# Tuning an antibody against a YlxR domain

Our target was a bacterial YlxR domain-containing protein: MAKTRHIPERRCVACGQKLPKRDLIRVVRTPQGTVTVDPTGKGAGRGAYICTSSDCWSKGLSKGNLDRSLAVSISAEDRDRILDFYRQHVSGTTVTTQ

Our starting antibody Fv, numbered sequentially along each chain, was: VH: QVQLVQSGAEVKKPGSSVKVSCKASGYDINDYSINWVRQAPGQGLEYLGIITVLLGLINYNEKFKGRVTITADKSTSTAYMELSSLRSEDTAVYYCARFSDPTRSSKDYTAVWGQGTMVTVSS VL: DVVMTQSPLSLPVTLGQPASISCRSSQSLLNFDGYNYLYWFQQRPGQSPRRLIYQASNRDSGVPDRFSGSGSGTDFTLKISRVEAEDVGVYYCMQTLQGRFTFGQGTKLEIK

This is the structural model for those sequences.
Amino acid sequence: MAKTRHIPERRCVACGQKLPKRDLIRVVRTPQGTVTVDPTGKGAGRGAYICTSSDCWSKGLSKGNLDRSLAVSISAEDRDRILDFYRQHVSGTTVTTQ
Amino acid sequence: QVQLVQSGAEVKKPGSSVKVSCKASGYDINDYSINWVRQAPGQGLEYLGIITVLLGLINYNEKFKGRVTITADKSTSTAYMELSSLRSEDTAVYYCARFSDPTRSSKDYTAVWGQGTMVTVSS
Amino acid sequence: DVVMTQSPLSLPVTLGQPASISCRSSQSLLNFDGYNYLYWFQQRPGQSPRRLIYQASNRDSGVPDRFSGSGSGTDFTLKISRVEAEDVGVYYCMQTLQGRFTFGQGTKLEIK
């Protein structure tokens, strides 16, 4: 039996690069309207994907690419939590190893 | 209290591999990145790489890319660094470390280093 | 890679006197969030390193207030207002902004 493998890809909301979904960070607008990082990729709501680079996170948060993609004005509390996640988990990393 | 406890010292022959463990306690290993750093005798600190356990994101120092493998096992709260094709120049103390900064929403802002693992590579 | 350059590399100091260590980065460490991504570490002889300062200027818990960090962008300074015998060791800066974090060369502080 031939093995068929689908590798889902998404575009980074900031740079537009198409990458494997596992190499991107999902940010979600929940049904309750909060915006948060979705580490599992399984959270309910409208999602956007961002790569790990500092420039892309700047565009996502400071230049509003996430706000536009999620059709929401991200609250200050949500922005702070997303920045905290960036500092703790994303800063200094790259895509997963092959 | 947050702790990182590393495996014991190792003596290895050139060409072999070593796998150093780093067991985390006092927190969920998924919540923070683990950094790996080494220090050859009498030398400065040299960064090896980082894993964000929650996301599986990794970055290696290019000097070691191809010889270093960093992994983690959430079920045992343990991170690992494996260095292959050992050379005498790889003789060093190897450290794991967790860094966190205070945030508005987080009270866990400790920086913790493991005790170090001496790896000696000699014939 | 971001190059971190410390000076001096050797710092003999008289007990009770101030000490100052410079760290310069080849690129700005001031991120879009307004923070400088720079740590200072102390390594006493025979011990694991210990973080003193995070975000260029904030003391870690339990670090004596005689230690202070300052600077922004590419130029950073660690100061010890009055050196004590326990301050002997090697001090490192580290950038945490750009992938593959990098250390300075280290500054060995000794009591003369």

Every structure and binding effect here came from computation, with nothing measured.

## Heavy-chain loops and the target's Phe85 to His89

The first design combined H:Leu54Val and H:Ile58Val in CDR-H2 (H: and L: mark the antibody's heavy and light chains, and unprefixed residues are the target's). From what the model said, the pair likely diminished binding. H:Leu54 had nestled against Pro39, Phe85 and His89, while H:Ile58 had made no lasting contact. Valine is one carbon shorter than leucine and may have fallen short of that patch, but the variant could not be placed reliably, so this was only a guess. The starting antibody remained our template, the best design so far.

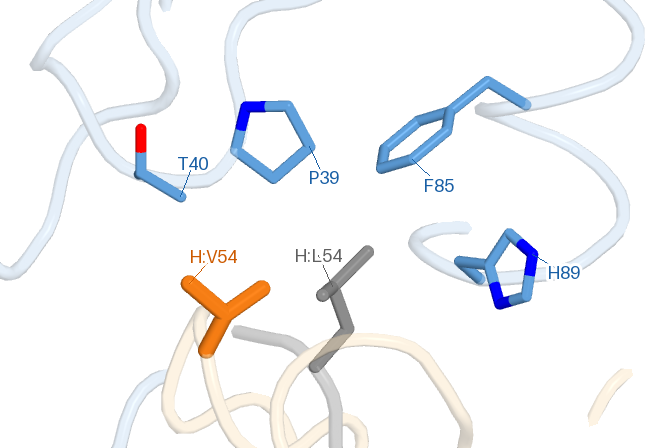
Here is H:Leu54Val by Pro39, Phe85 and His89, with the old side chain gray, the new one orange and target residues blue. Each close-up shows one of several predicted models, with close polar atoms joined by dashes; the description keeps to bonds found in a majority of the models.

Next came H:Ser100Thr in CDR-H3, with L:Tyr37Phe in CDR-L1. With these engineered in, the target was predicted to find the antibody an essentially unchanged partner. Neither serine nor threonine at H:100 held a steady contact. The ring at L:37 lay against Arg87 with or without its hydroxyl, suggesting that the hydroxyl added little. We kept the template.

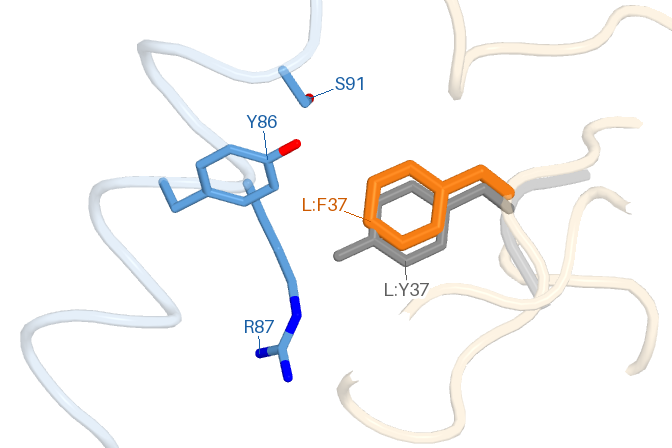
L:Tyr37Phe appears beside the target's Tyr86, Arg87 and Ser91.

For the H:Asn30His variant, in CDR-H1, computed binding was on par with the template's. The asparagine had only brushed His89, and the histidine found no regular partner. A hydrogen bond from H:Thr52 to the His89 backbone also disappeared, at no apparent cost. The mutation was not carried forward.

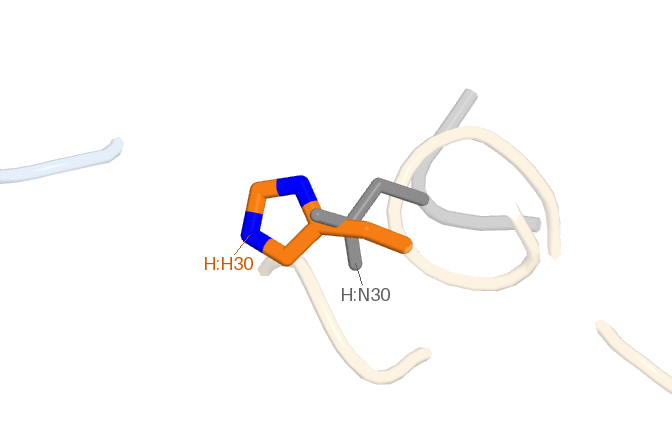
This is H:Asn30His, with no target residue near enough to draw.

Three residues along was H:Ser33Pro, which the model said likely enhanced binding. The serine had hydrogen-bonded to the backbone of Gln88, in a target helix, and proline gave up that bond to rest its ring against the same residue. Why would that trade help? Perhaps a compact nonpolar surface fitted better there, or perhaps proline's restricted backbone steadied the loop. This design became the template.

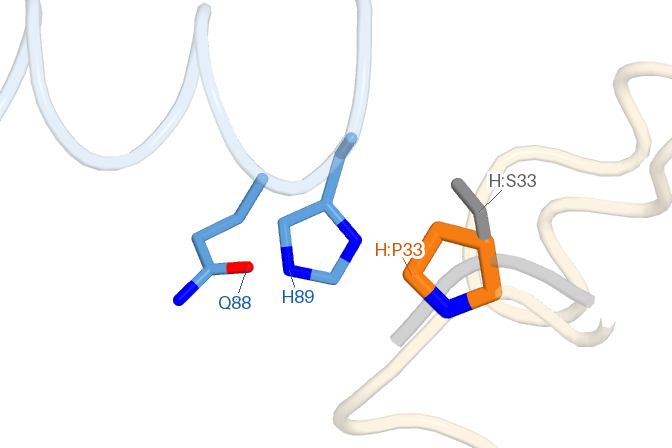
H:Ser33Pro is shown with the target's Gln88 and His89.

With H:Leu57Arg and H:Ser100Thr built in, the target was expected to find the antibody much the same partner. H:Leu57 had leaned on Thr93, whereas the long, flexible arginine merely grazed Asp23, Thr52, Thr93 and Thr94, forming no salt bridge. H:Thr100 just reached Gln88. Elsewhere, H:Thr52 lost its bond to the His89 backbone and H:Leu55 slipped off Pro39. Light new contacts may have offset small losses, and the template stood.

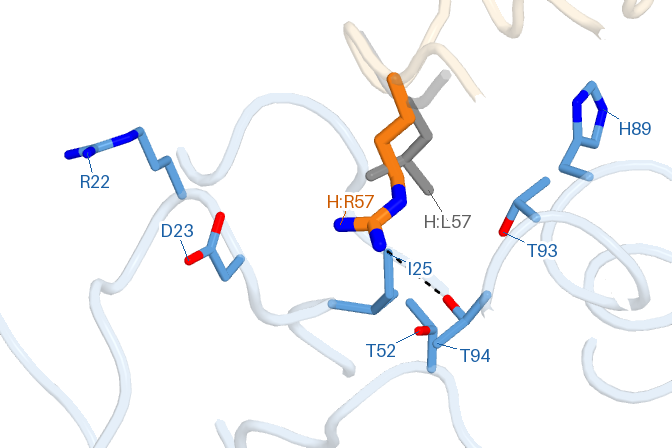
H:Leu57Arg sits among target residues including Asp23, Thr52, Thr93 and Thr94.

## Around the target's Arg87 and Gln88

For H:Asp101Ile, in CDR-H3, predicted binding was stronger than the template's. The aspartate had made no stable contact, but isoleucine lay against Arg87 and used its own backbone to hydrogen-bond to Gln88. You might expect an acid to be arginine's natural neighbour. Remember, though, that arginine carries its charge on a hydrocarbon stalk, which a nonpolar side chain can cover. Removing an unpaired charge may also have lowered the cost of shedding water. H:Ile101 joined H:Pro33 in the template.

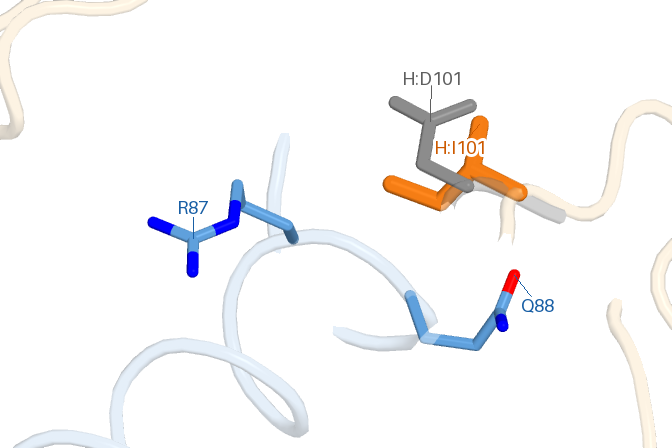
Here H:Asp101Ile is drawn with the target's Arg87 and Gln88.

Then we had H:Asp31Asn with L:Tyr35Val. According to the model, these likely had no real effect on binding. Position H:31 skimmed His89 whether charged or neutral. At L:35, the tyrosine had rested on Arg87, and the smaller valine hardly reached it. The contacts did not explain why that loss cost so little. Neither mutation was kept.

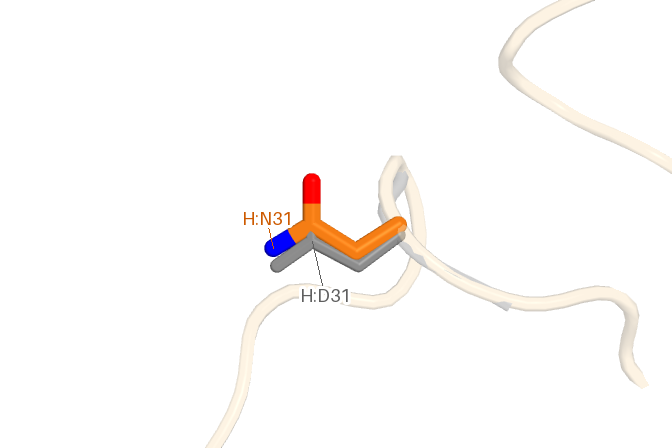
H:Asp31Asn appears alone, since no target residue lies close enough to draw.

With H:Ile101Tyr and L:Asp33Gln engineered in, the target was predicted to find the antibody a far looser partner. The tyrosine preserved isoleucine's contacts and even added a hydrogen bond to Arg87. L:Asp33, however, had formed a salt bridge with Arg87, and the neutral glutamine settled against Leu83 instead. L:Phe32 also lost Tyr86, while H:Ile50 gained Thr93. The broken salt bridge was the natural suspect, although the bulkier tyrosine could not be cleared. We stayed with the template.

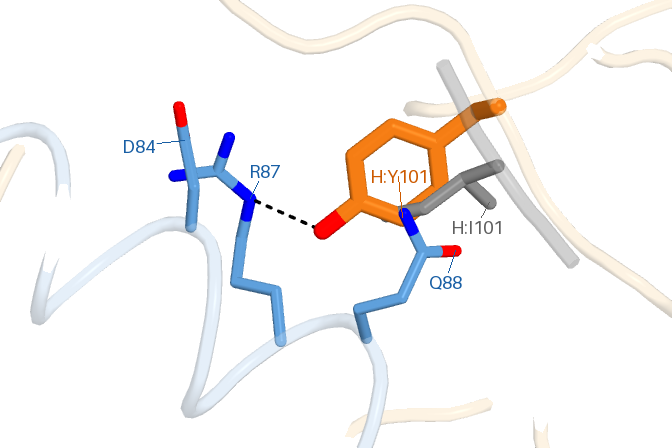
H:Ile101Tyr is seen beside the target's Asp84, Arg87 and Gln88.

## CDR-L3 and the target's Gly92 loop

For the L:Gly99Asp variant, expected binding was level with the template's. Glycine had made only glancing contact with Gly92, Thr94 and Thr96. Aspartate pressed against Thr94 and hydrogen-bonded to it, while H:Ile50 picked up Thr93 and L:Tyr37 picked up Tyr86. The added contacts brought no predicted benefit, possibly because drawing a carboxylate out of water cost as much as they returned. The template was unchanged.

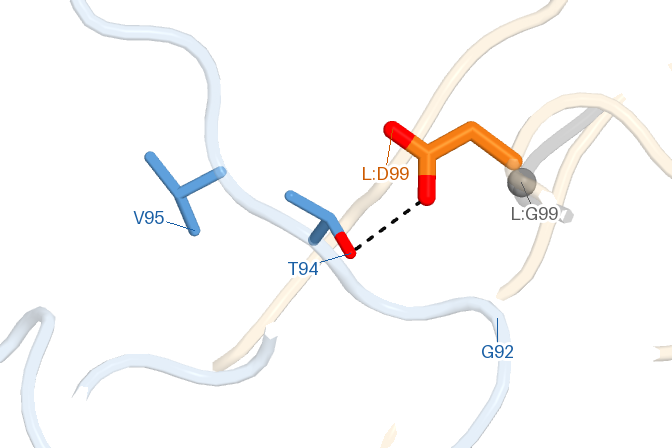
L:Gly99Asp is drawn with the target's Gly92, Thr94 and Val95.

Next door, L:Arg100Val likely left binding where it was, going by the model. Neither the long, positive arginine nor the short, branched valine engaged the target steadily, which would explain why so large a chemical change mattered so little. We did not keep it.

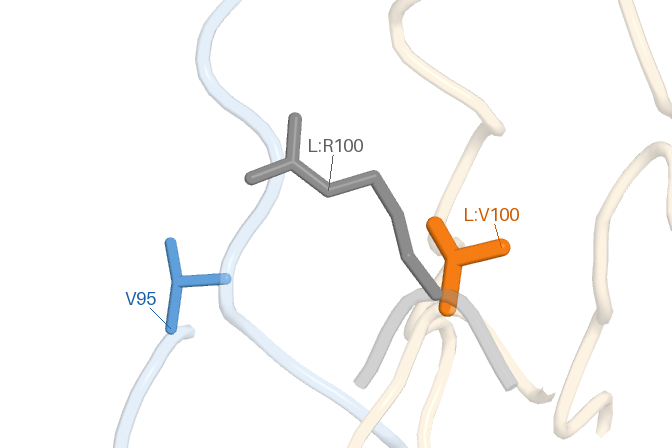
This view shows L:Arg100Val and the target's Val95.

With L:Gly99Gln and L:Arg100Pro introduced together, the target was predicted to find the antibody a tighter partner. Where glycine had only skimmed the target loop, L:Gln99 lay against Gly92, and the backbones of both L:Gln99 and L:Leu97 hydrogen-bonded to the Gly92 backbone. L:Phe101 let go of Gly92, and L:Phe32 gained Ser54.

L:Pro100, like the arginine before it, had no steady contact. It may have shaped CDR-L3 for backbone pairing, but neither mutation was tested alone, so the credit belonged to the pair. Both entered the template.

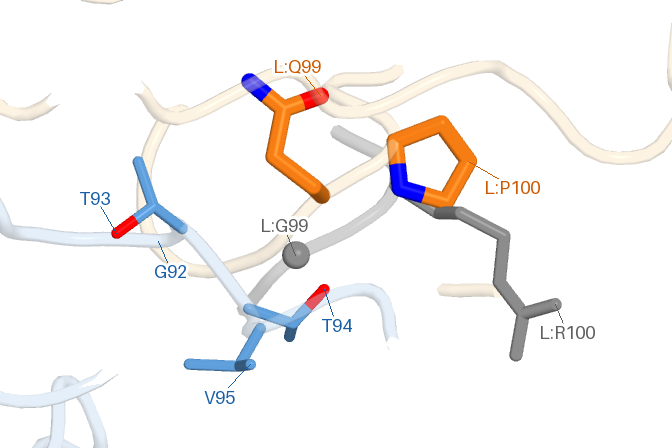
L:Gly99Gln and L:Arg100Pro appear alongside the target's Gly92 through Val95.

## CDR-H2 and CDR-L1

For the design carrying H:Leu57Asp and L:Asn31Asp, computed binding was far weaker than the template's. H:Leu57 had lightly touched Thr52 and Thr93, and aspartate grazed only Thr93. L:Asp31 retained the asparagine's hydrogen bond to Tyr86, leaned on that residue and added a bond to Ser54.

Around them, H:Asn59 lost its hydrogen bond to the Thr94 backbone, and L:Phe32 left Ser54. L:Gln99 now bonded to Gly92 through its side chain instead of its backbone, and L:Phe101 returned to Gly92. Two new charges without salt bridges may have been costly to accommodate, though we could not assign the blame to either. The template stayed.

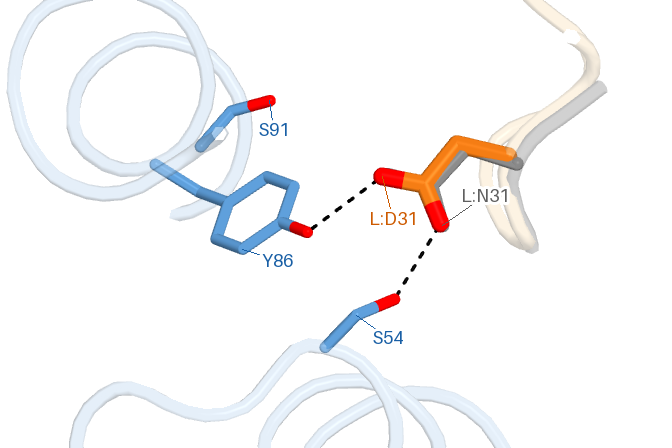
L:Asn31Asp is shown with the target's Ser54, Tyr86 and Ser91.

Now take H:Leu54Val with H:Leu55Tyr. From what the model said, this pair likely diminished binding a great deal. Both leucines had fitted against Pro39, Phe85 and His89, with H:Leu55 also reaching Ile25 on a target strand. Valine managed only a faint contact with Pro39, and tyrosine held the other three residues but lost His89. Farther away, Ser54 exchanged its contact with L:Phe32 for a hydrogen bond from L:Asn31, and L:Phe101 regained Gly92.

Both designs containing H:Leu54Val had now fared worse, suggesting that this largely nonpolar patch needed leucine's reach, although each carried a second mutation. We kept the leucines.

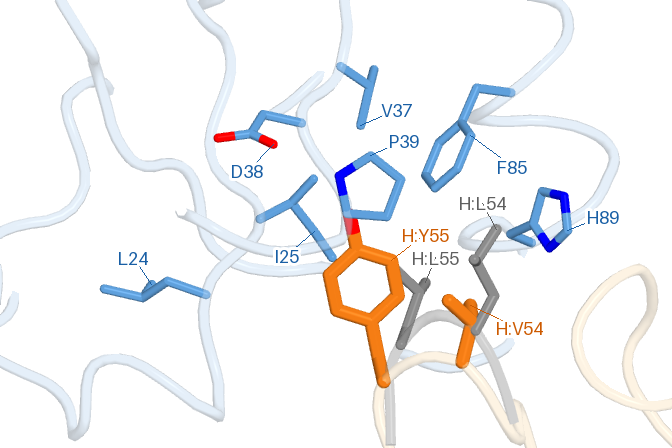
H:Leu55Tyr and H:Leu54Val sit by target residues including Ile25, Pro39, Phe85 and His89.

## Side chains along the target's Arg87 to His89

With L:Tyr35Leu engineered in, the target was expected to find the antibody an equivalent partner. Leucine rested on Arg87 as tyrosine had, and L:Asp33 gained contact with Leu83. Together with the earlier valine, this suggested that the position did not need an aromatic ring. The template kept its tyrosine.

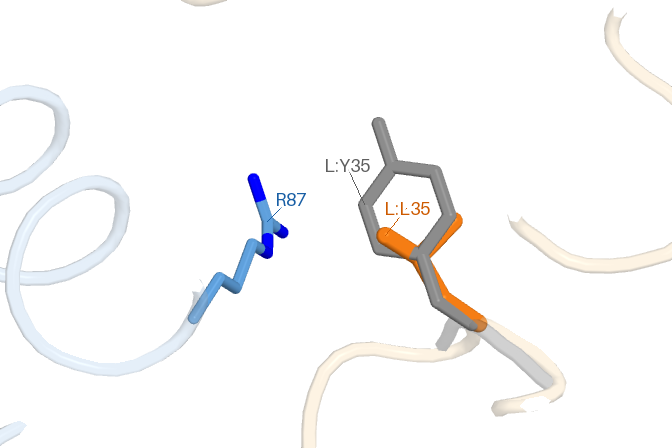
Here is L:Tyr35Leu next to the target's Arg87.

For the H:Ile101Leu variant, modelled binding roughly matched the template's. Moving the side chain's branch point preserved both the contact with Arg87 and the backbone hydrogen bond to Gln88. Size and nonpolar character seemed to matter more than exact shape, and isoleucine stayed.

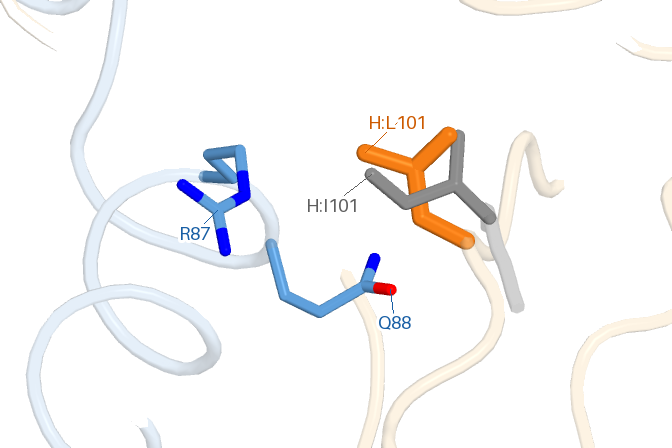
H:Ile101Leu is pictured with the target's Arg87 and Gln88.

Back in CDR-H1, H:Tyr32Thr likely made little difference to binding, by the model's account. Threonine still lay against Gln88, and H:Thr52 gained contact with His89. A small side chain apparently covered enough of Gln88 to stand in for the ring. The template was retained.

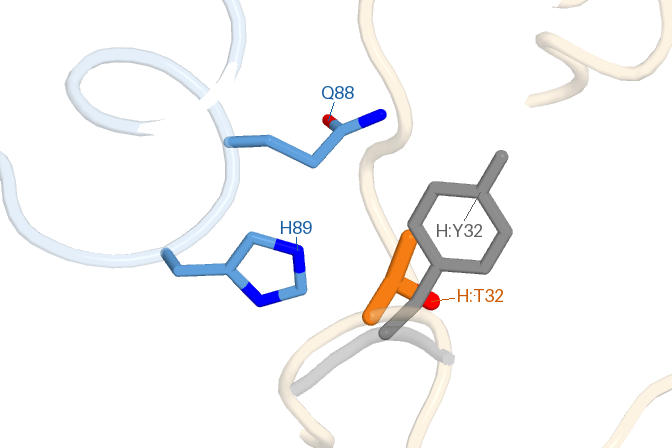
H:Tyr32Thr appears with the target's Gln88 and His89.

## The interface as a whole

The best design carried H:Ser33Pro, H:Asp101Ile, L:Gly99Gln and L:Arg100Pro. Its interface was modelled with confidence, and its predicted binding was far better than the starting antibody's.

Its sequence was: VH: QVQLVQSGAEVKKPGSSVKVSCKASGYDINDYPINWVRQAPGQGLEYLGIITVLLGLINYNEKFKGRVTITADKSTSTAYMELSSLRSEDTAVYYCARFSIPTRSSKDYTAVWGQGTMVTVSS VL: DVVMTQSPLSLPVTLGQPASISCRSSQSLLNFDGYNYLYWFQQRPGQSPRRLIYQASNRDSGVPDRFSGSGSGTDFTLKISRVEAEDVGVYYCMQTLQQPFTFGQGTKLEIK

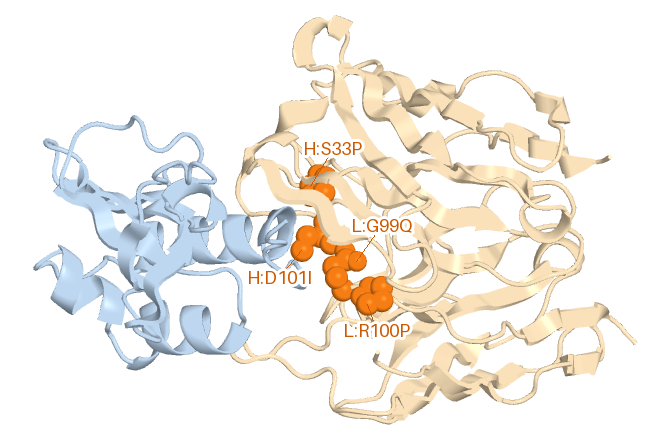
The whole final complex shows the target in pale blue and the antibody in pale orange, with side chains that differ from the start as orange spheres.

So what did this target want? Along its Asp80 to His89 helical stretch, the predictions favored proline at H:33, finally resting on His89, and isoleucine or leucine at H:101 against Arg87. They favored keeping an acid at L:33 to pair with that arginine. The best design also retained a salt bridge from H:Arg104 to Asp80, and the L:Phe32 ring against Ser54, Trp57, Ser58, Leu83 and Tyr86, though neither position was varied.

On the patch formed by Ile25, Pro39, Phe85 and His89, the predictions favored leucines at H:54 and H:55. At the Gly92 loop, they favored L:Gln99 and L:Pro100 together, with backbone meeting backbone, while the unmutated H:Asn59 held Thr93 and Thr94.

Positions H:30, H:31, H:32, H:100, L:35 and L:37 tolerated the substitutions tried. The predicted warnings all came from paired mutations, so take them as inferences: avoid shortening H:Leu54 or enlarging its neighbour, avoid giving up the Arg87 salt bridge while adding bulk at H:101, and avoid placing acids at both H:57 and L:31, even when a new hydrogen bond comes with them.